Interviewer: The target is a blue (type 1) copper domain-containing protein from Gemmatimonadota.

Target sequence: MRTIRHSAVLGALLLAAACGGGEPKEAAKPEQAAQPAATGAVIEVIATTDDKGNYFEPKEITAKPGDVLRFKLVTGVHNVDFLPDSNPGKTGLPPASAFLQLPGQTIDIPLTFGEGDFYFQCDPHALLGMKGKVHVKK

Starting minibinder: MKTKIQKEFDKFEARLMKVKKDFVEGGDPEADAKAWAVLAGFLRYVRKKLTDKQKKKYLPEIMKFVEMAEKLLIFIGIENLKRAARQ

Predicted starting complex, target first:
Amino acid sequence: MRTIRHSAVLGALLLAAACGGGEPKEAAKPEQAAQPAATGAVIEVIATTDDKGNYFEPKEITAKPGDVLRFKLVTGVHNVDFLPDSNPGKTGLPPASAFLQLPGQTIDIPLTFGEGDFYFQCDPHALLGMKGKVHVKK
Amino acid sequence: MKTKIQKEFDKFEARLMKVKKDFVEGGDPEADAKAWAVLAGFLRYVRKKLTDKQKKKYLPEIMKFVEMAEKLLIFIGIENLKRAARQ
């Protein structure tokens, strides 16, 4: 008797939103910051390339534990890397992110790795100065 | 006469071109992840294996490869959007 396998919630009817056609189940898409925000504010940081070069804006951020940095692509190809060699003594850092390659794509980085000052970079453009810092404190 | 570093750059370029070829000819759905992996490997080689003087000396070639990889990633992204739209 399986009708309710998933049941009840869904079968009862559907799933107006959920399954339906959208049912992609939050499975998401590449590049999306489908991960829910942890518990704090969302702080947007653009990643872009223009006549001034390749950069993050803002490149220096103050945040609280649990805030989410939302990196949004304006143009170019960029990623976000809290490179461990540039964050000595820090643990729990996120791995290098995937690329943002189409305008409007975002990557969310929940600030769940403790208080402190953290370095991040765009890996392909770090040699040209594409870097930033986030200061995480209560 | 190519240096060791230039020979390594050629290997990365060949890997990147293979990703492009497999995407163009076979529609590899993992092409963007593979192109990113080649670029990430290249950047790791530059970071771990080149001295600061070598990074400065080869900066034009480094950035030429980065631009090539970026153009491919953009191309793959646009083509995947077109493919999805033809659904």

All structures and binding changes discussed here are computed predictions, not measurements.

What does the edit G77H do in the binder's helix 3?

Designer: G77 grazes the target's Q101 and L102. The design scores below the starting binder, which remains the incumbent. Histidine rests against L102, but the binder shifts, losing its L73 backbone hydrogen bond to Q101 and its L81 contact with L102. Glycine probably allows a closer approach.

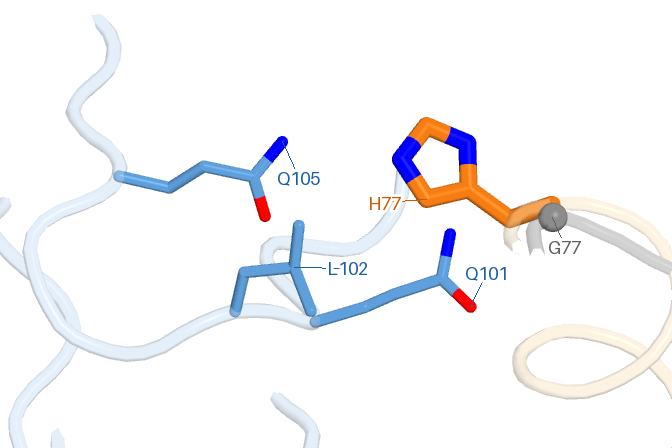
G77H near target Q101 and L102, with the old binder overlaid on the new pose, the old residue gray, the new one orange and target residues blue. The close-ups each come from a single predicted structure, whose polar contacts are dashed; the description keeps to bonds found in a majority of the models.

Interviewer: What about L43F in helix 2, where leucine lies against the target's D123 and P124?

Designer: That scores far below the incumbent. Phenylalanine keeps the same partners, while binder W36 loses target N79. The site may lack room for an aromatic ring.

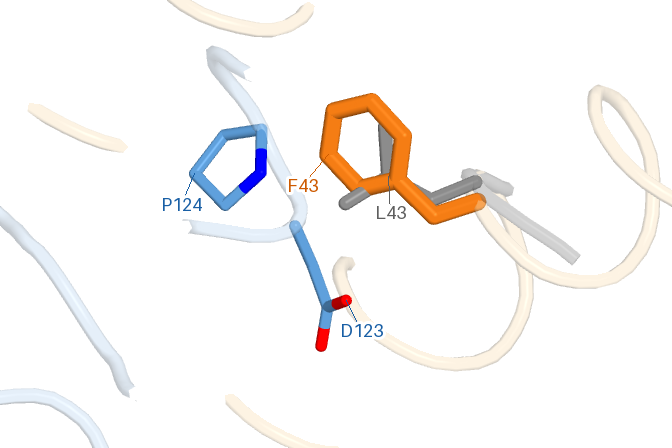
L43F beside target D123 and P124.

Interviewer: And D32L, R47Q and M63I together?

Designer: In helix 2, D32 brushes target Q101 and R47 leans on target L83; in helix 3, M63 meets target L128. The combination scores far below the incumbent. The pose moves, and although I63 keeps L128, Q47 hardly reaches L83 and L32 gains nothing. Losing arginine's long reach could matter, but no edit is isolated.

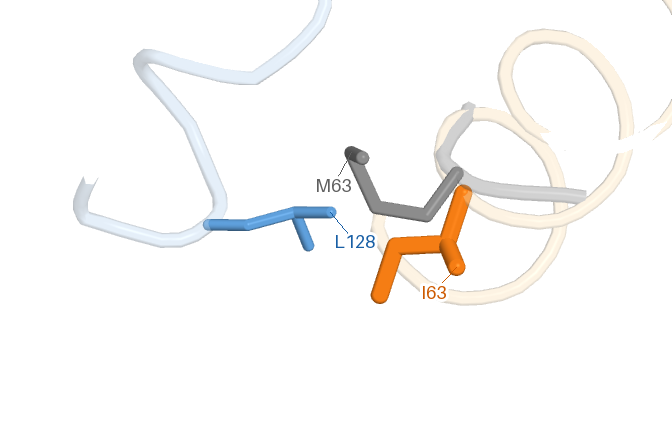
M63I and target L128, with the old binder overlaid on the new pose.

Interviewer: How do D32E, L73I and L81M fare?

Designer: D32 skims target Q101. On helix 3, L73 contacts target V77 and F99 and makes the backbone bond to Q101, while L81 covers target L102. This design scores below the incumbent. In a shifted pose, E32 gains a hydrogen bond to Q101 and M81 retains L102, but I73 only grazes Q101. The losses at 73 may outweigh the new bond.

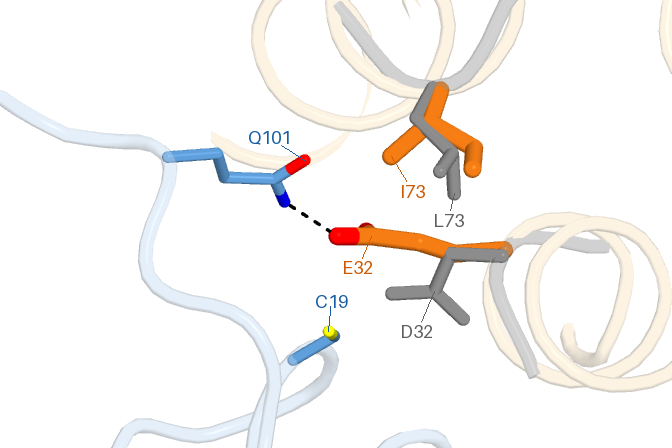
L73I and D32E near target Q101, with the old binder superimposed.

Interviewer: Binder L39, in helix 2, only just reaches target P124. What happens with L39W?

Designer: It scores far below the incumbent. Tryptophan spreads across the target's V77, F99 and P124, but the binder moves. I infer that accommodating so large a ring costs more than the added packing returns.

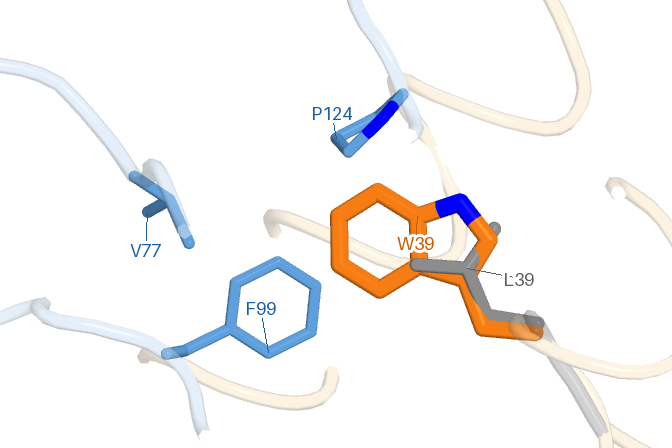
L39W among target V77, F99 and P124, with the old binder superimposed.

Interviewer: And L39F, at that same light contact?

Designer: It scores below the incumbent, though less severely. Phenylalanine meets target F99 and P124, and the pose shifts again. Binder D32 now bonds to Q101, binder K55 reaches L127, and binder W36 trades N79 for A98. These apparent gains don't explain the result.

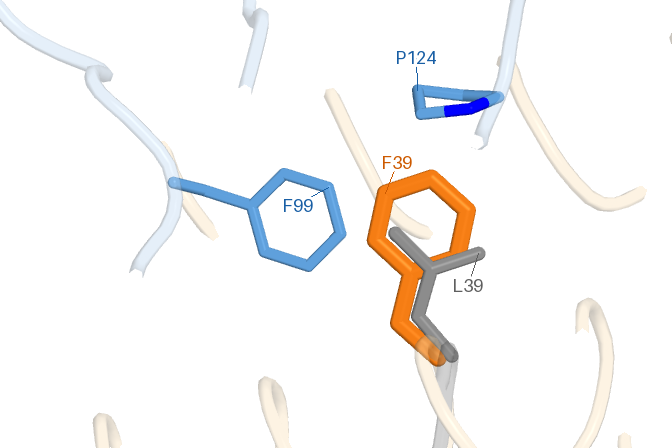
L39F beside target F99 and P124, with the old binder superimposed.

Interviewer: What comes of L39E, L43I and G77P?

Designer: L39 sits near target P124, L43 against target D123 and P124, and G77 near target Q101 and L102. The design scores far below the incumbent and has no reliable predicted pose. A charge facing hydrophobic residues or a helix-disrupting proline could each be responsible.

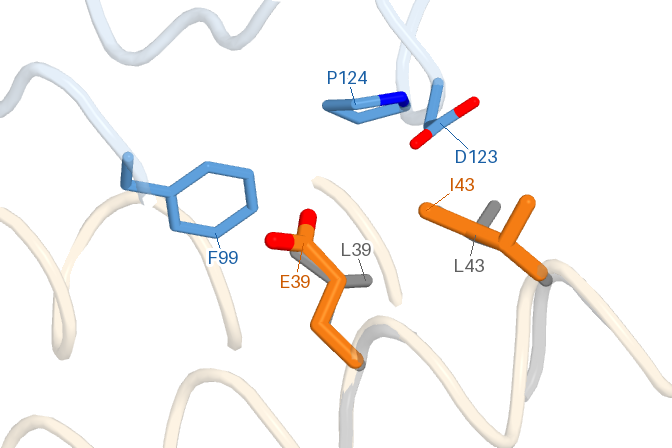
L43I and L39E placed on the earlier pose, near target F99, D123 and P124.

Interviewer: Take V66A, L73F and I76V, all in helix 3.

Designer: V66 rests on target P124, L73 engages target V77, F99 and Q101, and I76 brushes Q101. Together these edits score far below the incumbent. A66 scarcely reaches P124, V76 has no lasting contact, and F73 touches F99 and Q101 without the backbone bond. Binder L81 also leaves L102, so the helix probably sits less snugly.

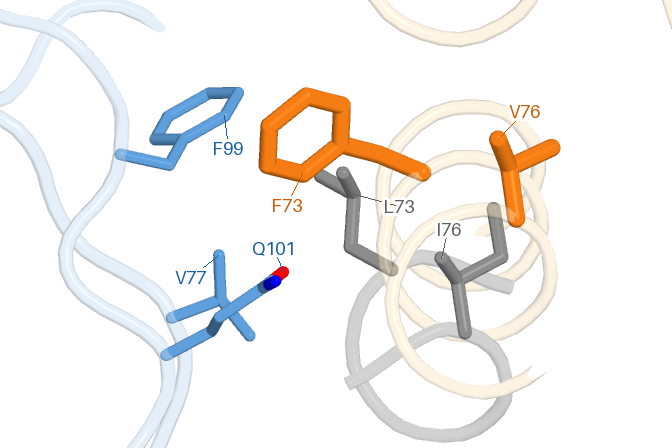
L73F and I76V with target V77, F99 and Q101.

Interviewer: What about D32T, K55F and V66L?

Designer: D32 skims target Q101, K55 in helix 3 skims target L127, and V66 sits on target P124. The result scores far below the incumbent. F55 settles onto L127, but T32 gains nothing and L66 only grazes P124 and L128. The binder shifts, its L43 losing D123 and its R47 losing L83. Extra bulk at 55 or 66 may displace it.

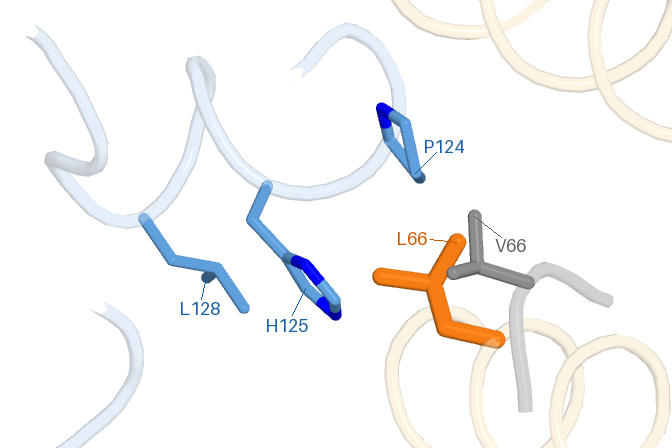
V66L near target P124, H125 and L128.

Interviewer: Suppose the edits are D32S, W36V and R47M, along helix 2.

Designer: D32 lies near target Q101, W36 covers target N79 and F99, and R47 meets target L83. This scores far below the incumbent. S32 bonds to Q101, but V36 keeps only F99, and M47 moves to target L127, which binder I62 loses. Reduced coverage at 36 and the loss of L83 are both plausible causes.

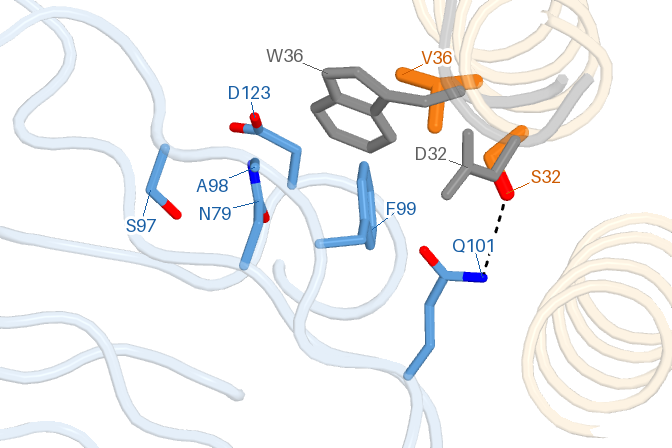
W36V and D32S with target N79, F99 and Q101.

Interviewer: And I62F, M63S and L73M, along helix 3?

Designer: I62 contacts target L127, M63 target L128, and L73 target V77, F99 and Q101. The design scores below the incumbent. F62 spans L127 and L128, and S63 still meets L128, but M73 merely brushes Q101. Losing leucine's contacts may again be the cost, though the other edits could contribute.

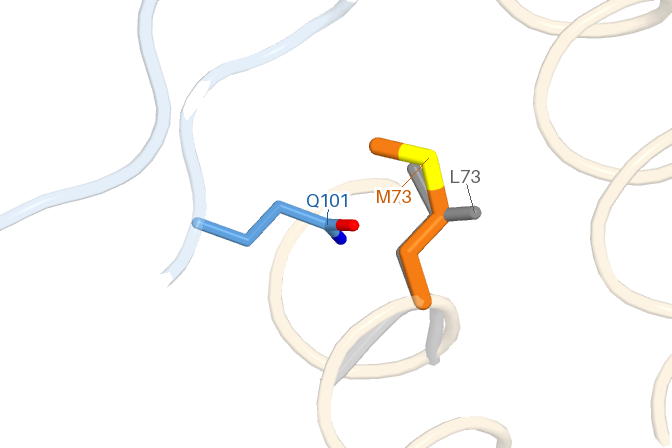
L73M beside target Q101, with the old binder superimposed.

Interviewer: What does D32N do alone, where aspartate lightly touches target Q101?

Designer: It scores above the incumbent and is carried forward. N32 hydrogen-bonds to Q101. Binder K55 gains L127 and binder L59 gains L128, while the binder's W36 trades N79 for A98 and its L73 loses F99. Asparagine keeps aspartate's size, drops the charge and can donate as well as accept hydrogen bonds, which probably suits the target's glutamine.

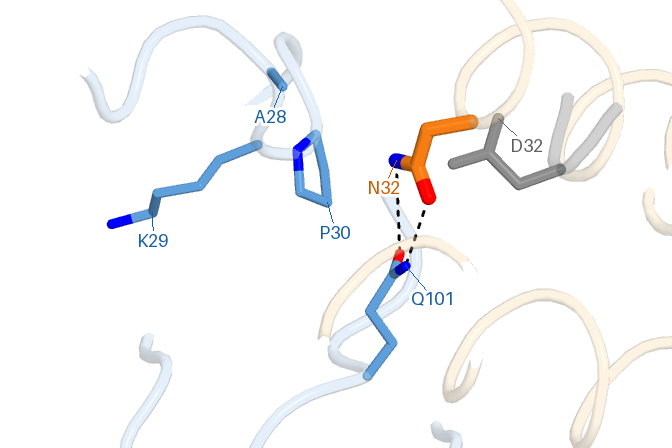
D32N near target P30 and Q101.

Interviewer: In this new incumbent, binder L39 rests on target F99. How does L39F fare here?

Designer: It scores about level with the incumbent, so leucine stays. F39 adds target P124, and binder L73 regains F99. The same edit hurt earlier, suggesting that the N32 design accommodates the ring more easily.

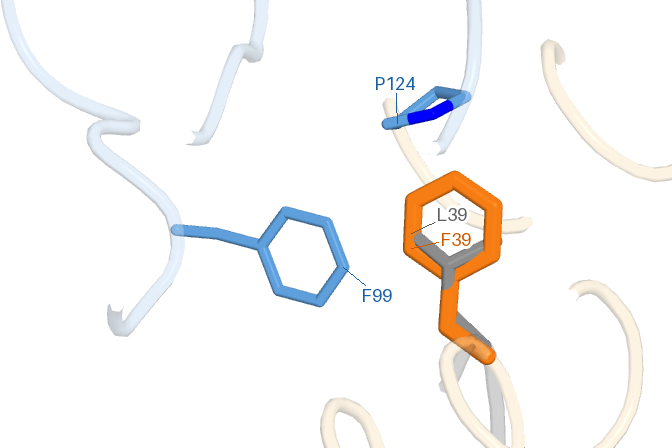
L39F against target F99 and P124.

Interviewer: And L39S, at that same contact with F99?

Designer: Serine scores below the incumbent. It still touches target F99, and binder L73 regains F99 too, but a small polar side chain presumably buries that aromatic surface less well.

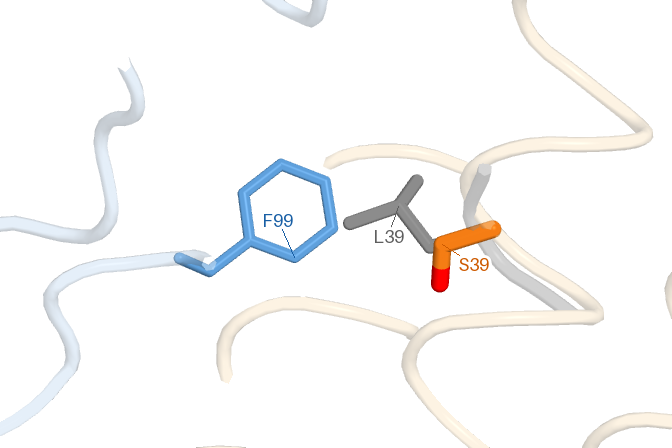
L39S beside target F99.

Interviewer: What follows from W36L, V66I and I74L?

Designer: W36 covers target A98 and F99, V66 meets target P124, and I74 in helix 3 lies on target V77. The design scores far below the incumbent. I66 keeps P124, but L36 loses A98 and L74 only skims V77 and Q101. The binder's L59 and L81 also lose L128 and L102, respectively. Shape seems to matter even among hydrophobic residues.

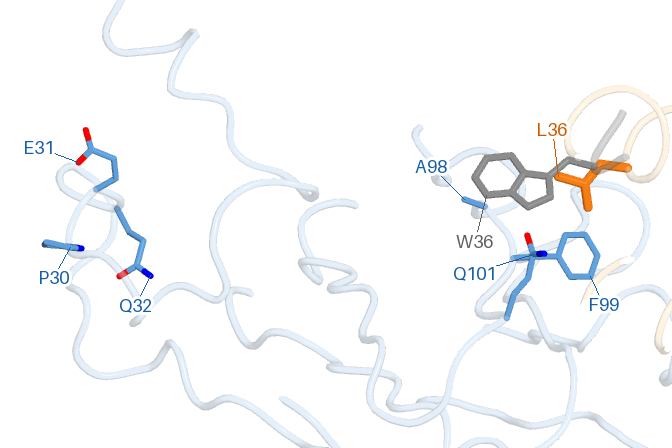
W36L near target A98, F99 and Q101.

Interviewer: How about L59M, L73Y and Q87S?

Designer: L59 in helix 3 spans target L127 and L128, L73 touches and bonds to target Q101, and Q87, at the binder's tail, has no stable partner. These score far below the incumbent. M59 keeps only L127, Y73 swaps Q101 for F99, and S87 stays free. The pose shifts and binder N32 loses its bond, so disengaging from Q101 is a likely cost.

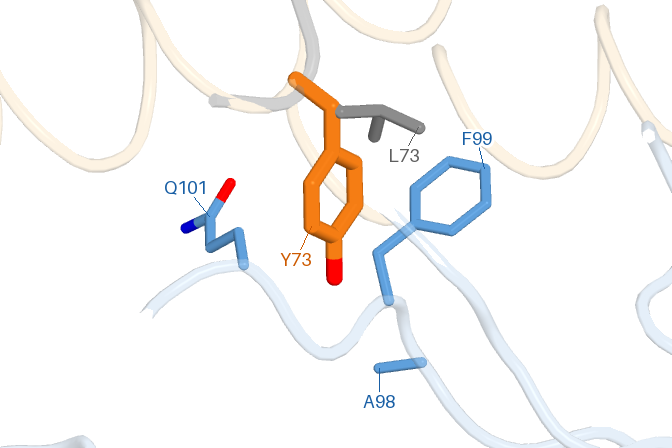
L73Y near target A98, F99 and Q101, with the old binder superimposed.

Interviewer: And E70R, G77Q and L81E in helix 3?

Designer: E70 lies against target V77 and hydrogen-bonds to target H125, G77 skims target Q101 and L102, and L81 covers L102. The design scores far below the incumbent, with its placement too uncertain to read contacts. Reversing the charge beside H125, crowding position 77 or putting a carboxylate against L102 could each hurt.

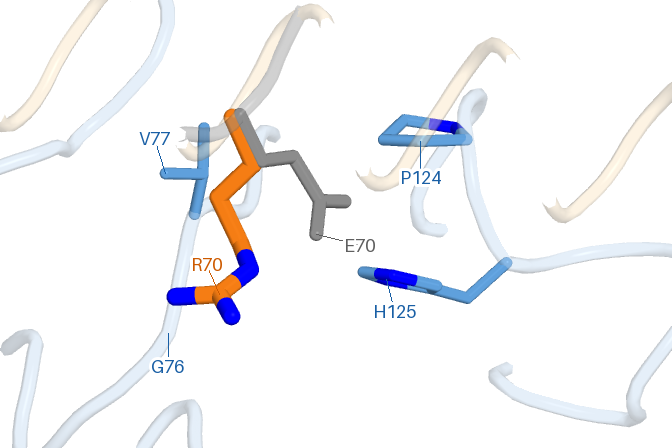
E70R placed on the earlier pose, near target V77, P124 and H125.

Interviewer: What do W36Q, L39F and L43N do in helix 2?

Designer: W36 covers target A98 and F99, L39 meets F99, and L43 sits against target D123 and P124. This design scores above the incumbent, and all three edits are carried forward. Q36 keeps tryptophan's partners and adds hydrogen bonds to the F99 backbone and to target Q101. F39 bridges F99 and P124, N43 retains leucine's contacts, and binder L73 regains F99. Since L39F alone makes little difference, the amides probably help, either directly or by making room for the ring, but their contributions can't be separated.

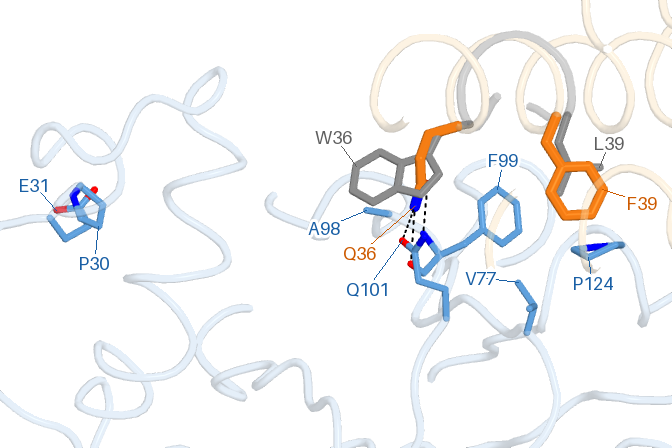
W36Q and L39F with target A98, F99, Q101 and P124.

Interviewer: What about R47W, V66M and L73Y?

Designer: R47 leans on target L83, V66 on target P124, and L73 on target F99 and Q101, with its backbone bond intact. The combination scores far below the incumbent, and no dependable pose emerges. All the replacements are larger, so crowding is a reasonable guess.

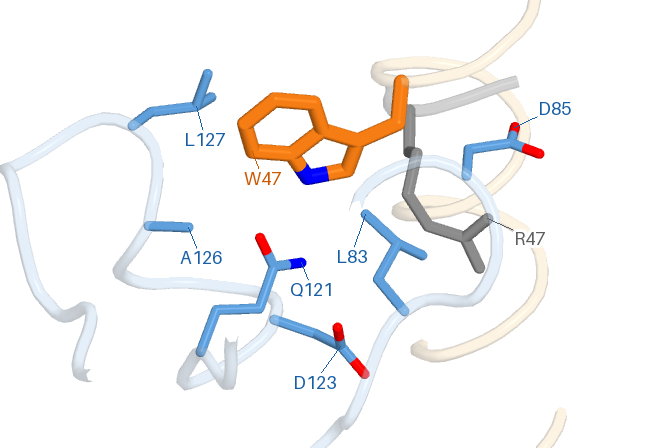
R47W near target L83, D85 and L127.

Interviewer: Which design is best overall?

Designer: The one carrying D32N, W36Q, L39F and L43N. It scores far above the start in predicted binding, and its interface is modelled with confidence.

Final sequence: MKTKIQKEFDKFEARLMKVKKDFVEGGDPEANAKAQAVFAGFNRYVRKKLTDKQKKKYLPEIMKFVEMAEKLLIFIGIENLKRAARQ

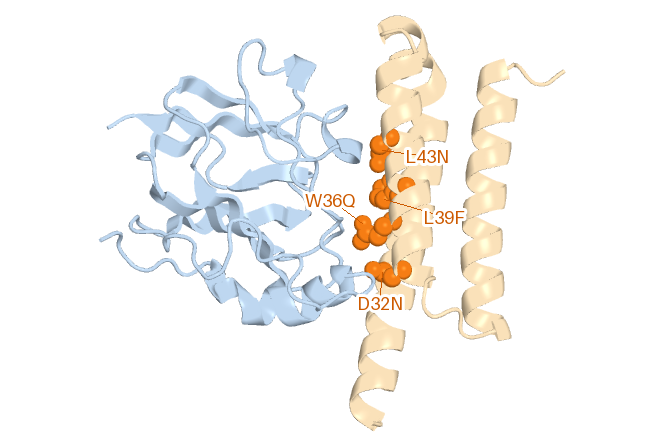
The final complex, with the target pale blue, the binder pale orange and the side chains changed from the start as orange spheres.

Interviewer: What does this target want from a binder?

Designer: The predictions favor hydrophobic packing bordered by well-placed hydrogen bonds. On the binder's helix 2, that means neutral amides at 32 and 36 for the target's Q101 and F99 backbone, a compact asparagine at 43 against target D123 and P124, and the long R47 against target L83. In that setting, phenylalanine at 39 bridges F99 and P124.

On helix 3, they favor the original residues. The binder's K55, L59, I62 and M63 cover target L127 and L128, and its V66 fits P124. Binder E70 bonds to target H125 and joins binder I74 on target V77. Binder L73 engages F99 and Q101, while the binder's G77 seems to leave room for its L81 to reach target L102.

Single edits argue against tryptophan or serine at 39, phenylalanine at 43 and histidine at 77. Every design that replaces binder R47, V66 or L73 also scores below its incumbent, though always with other edits present. Above all, the predictions discourage adding bulk just to gain contacts, especially when it moves the rest of the binder.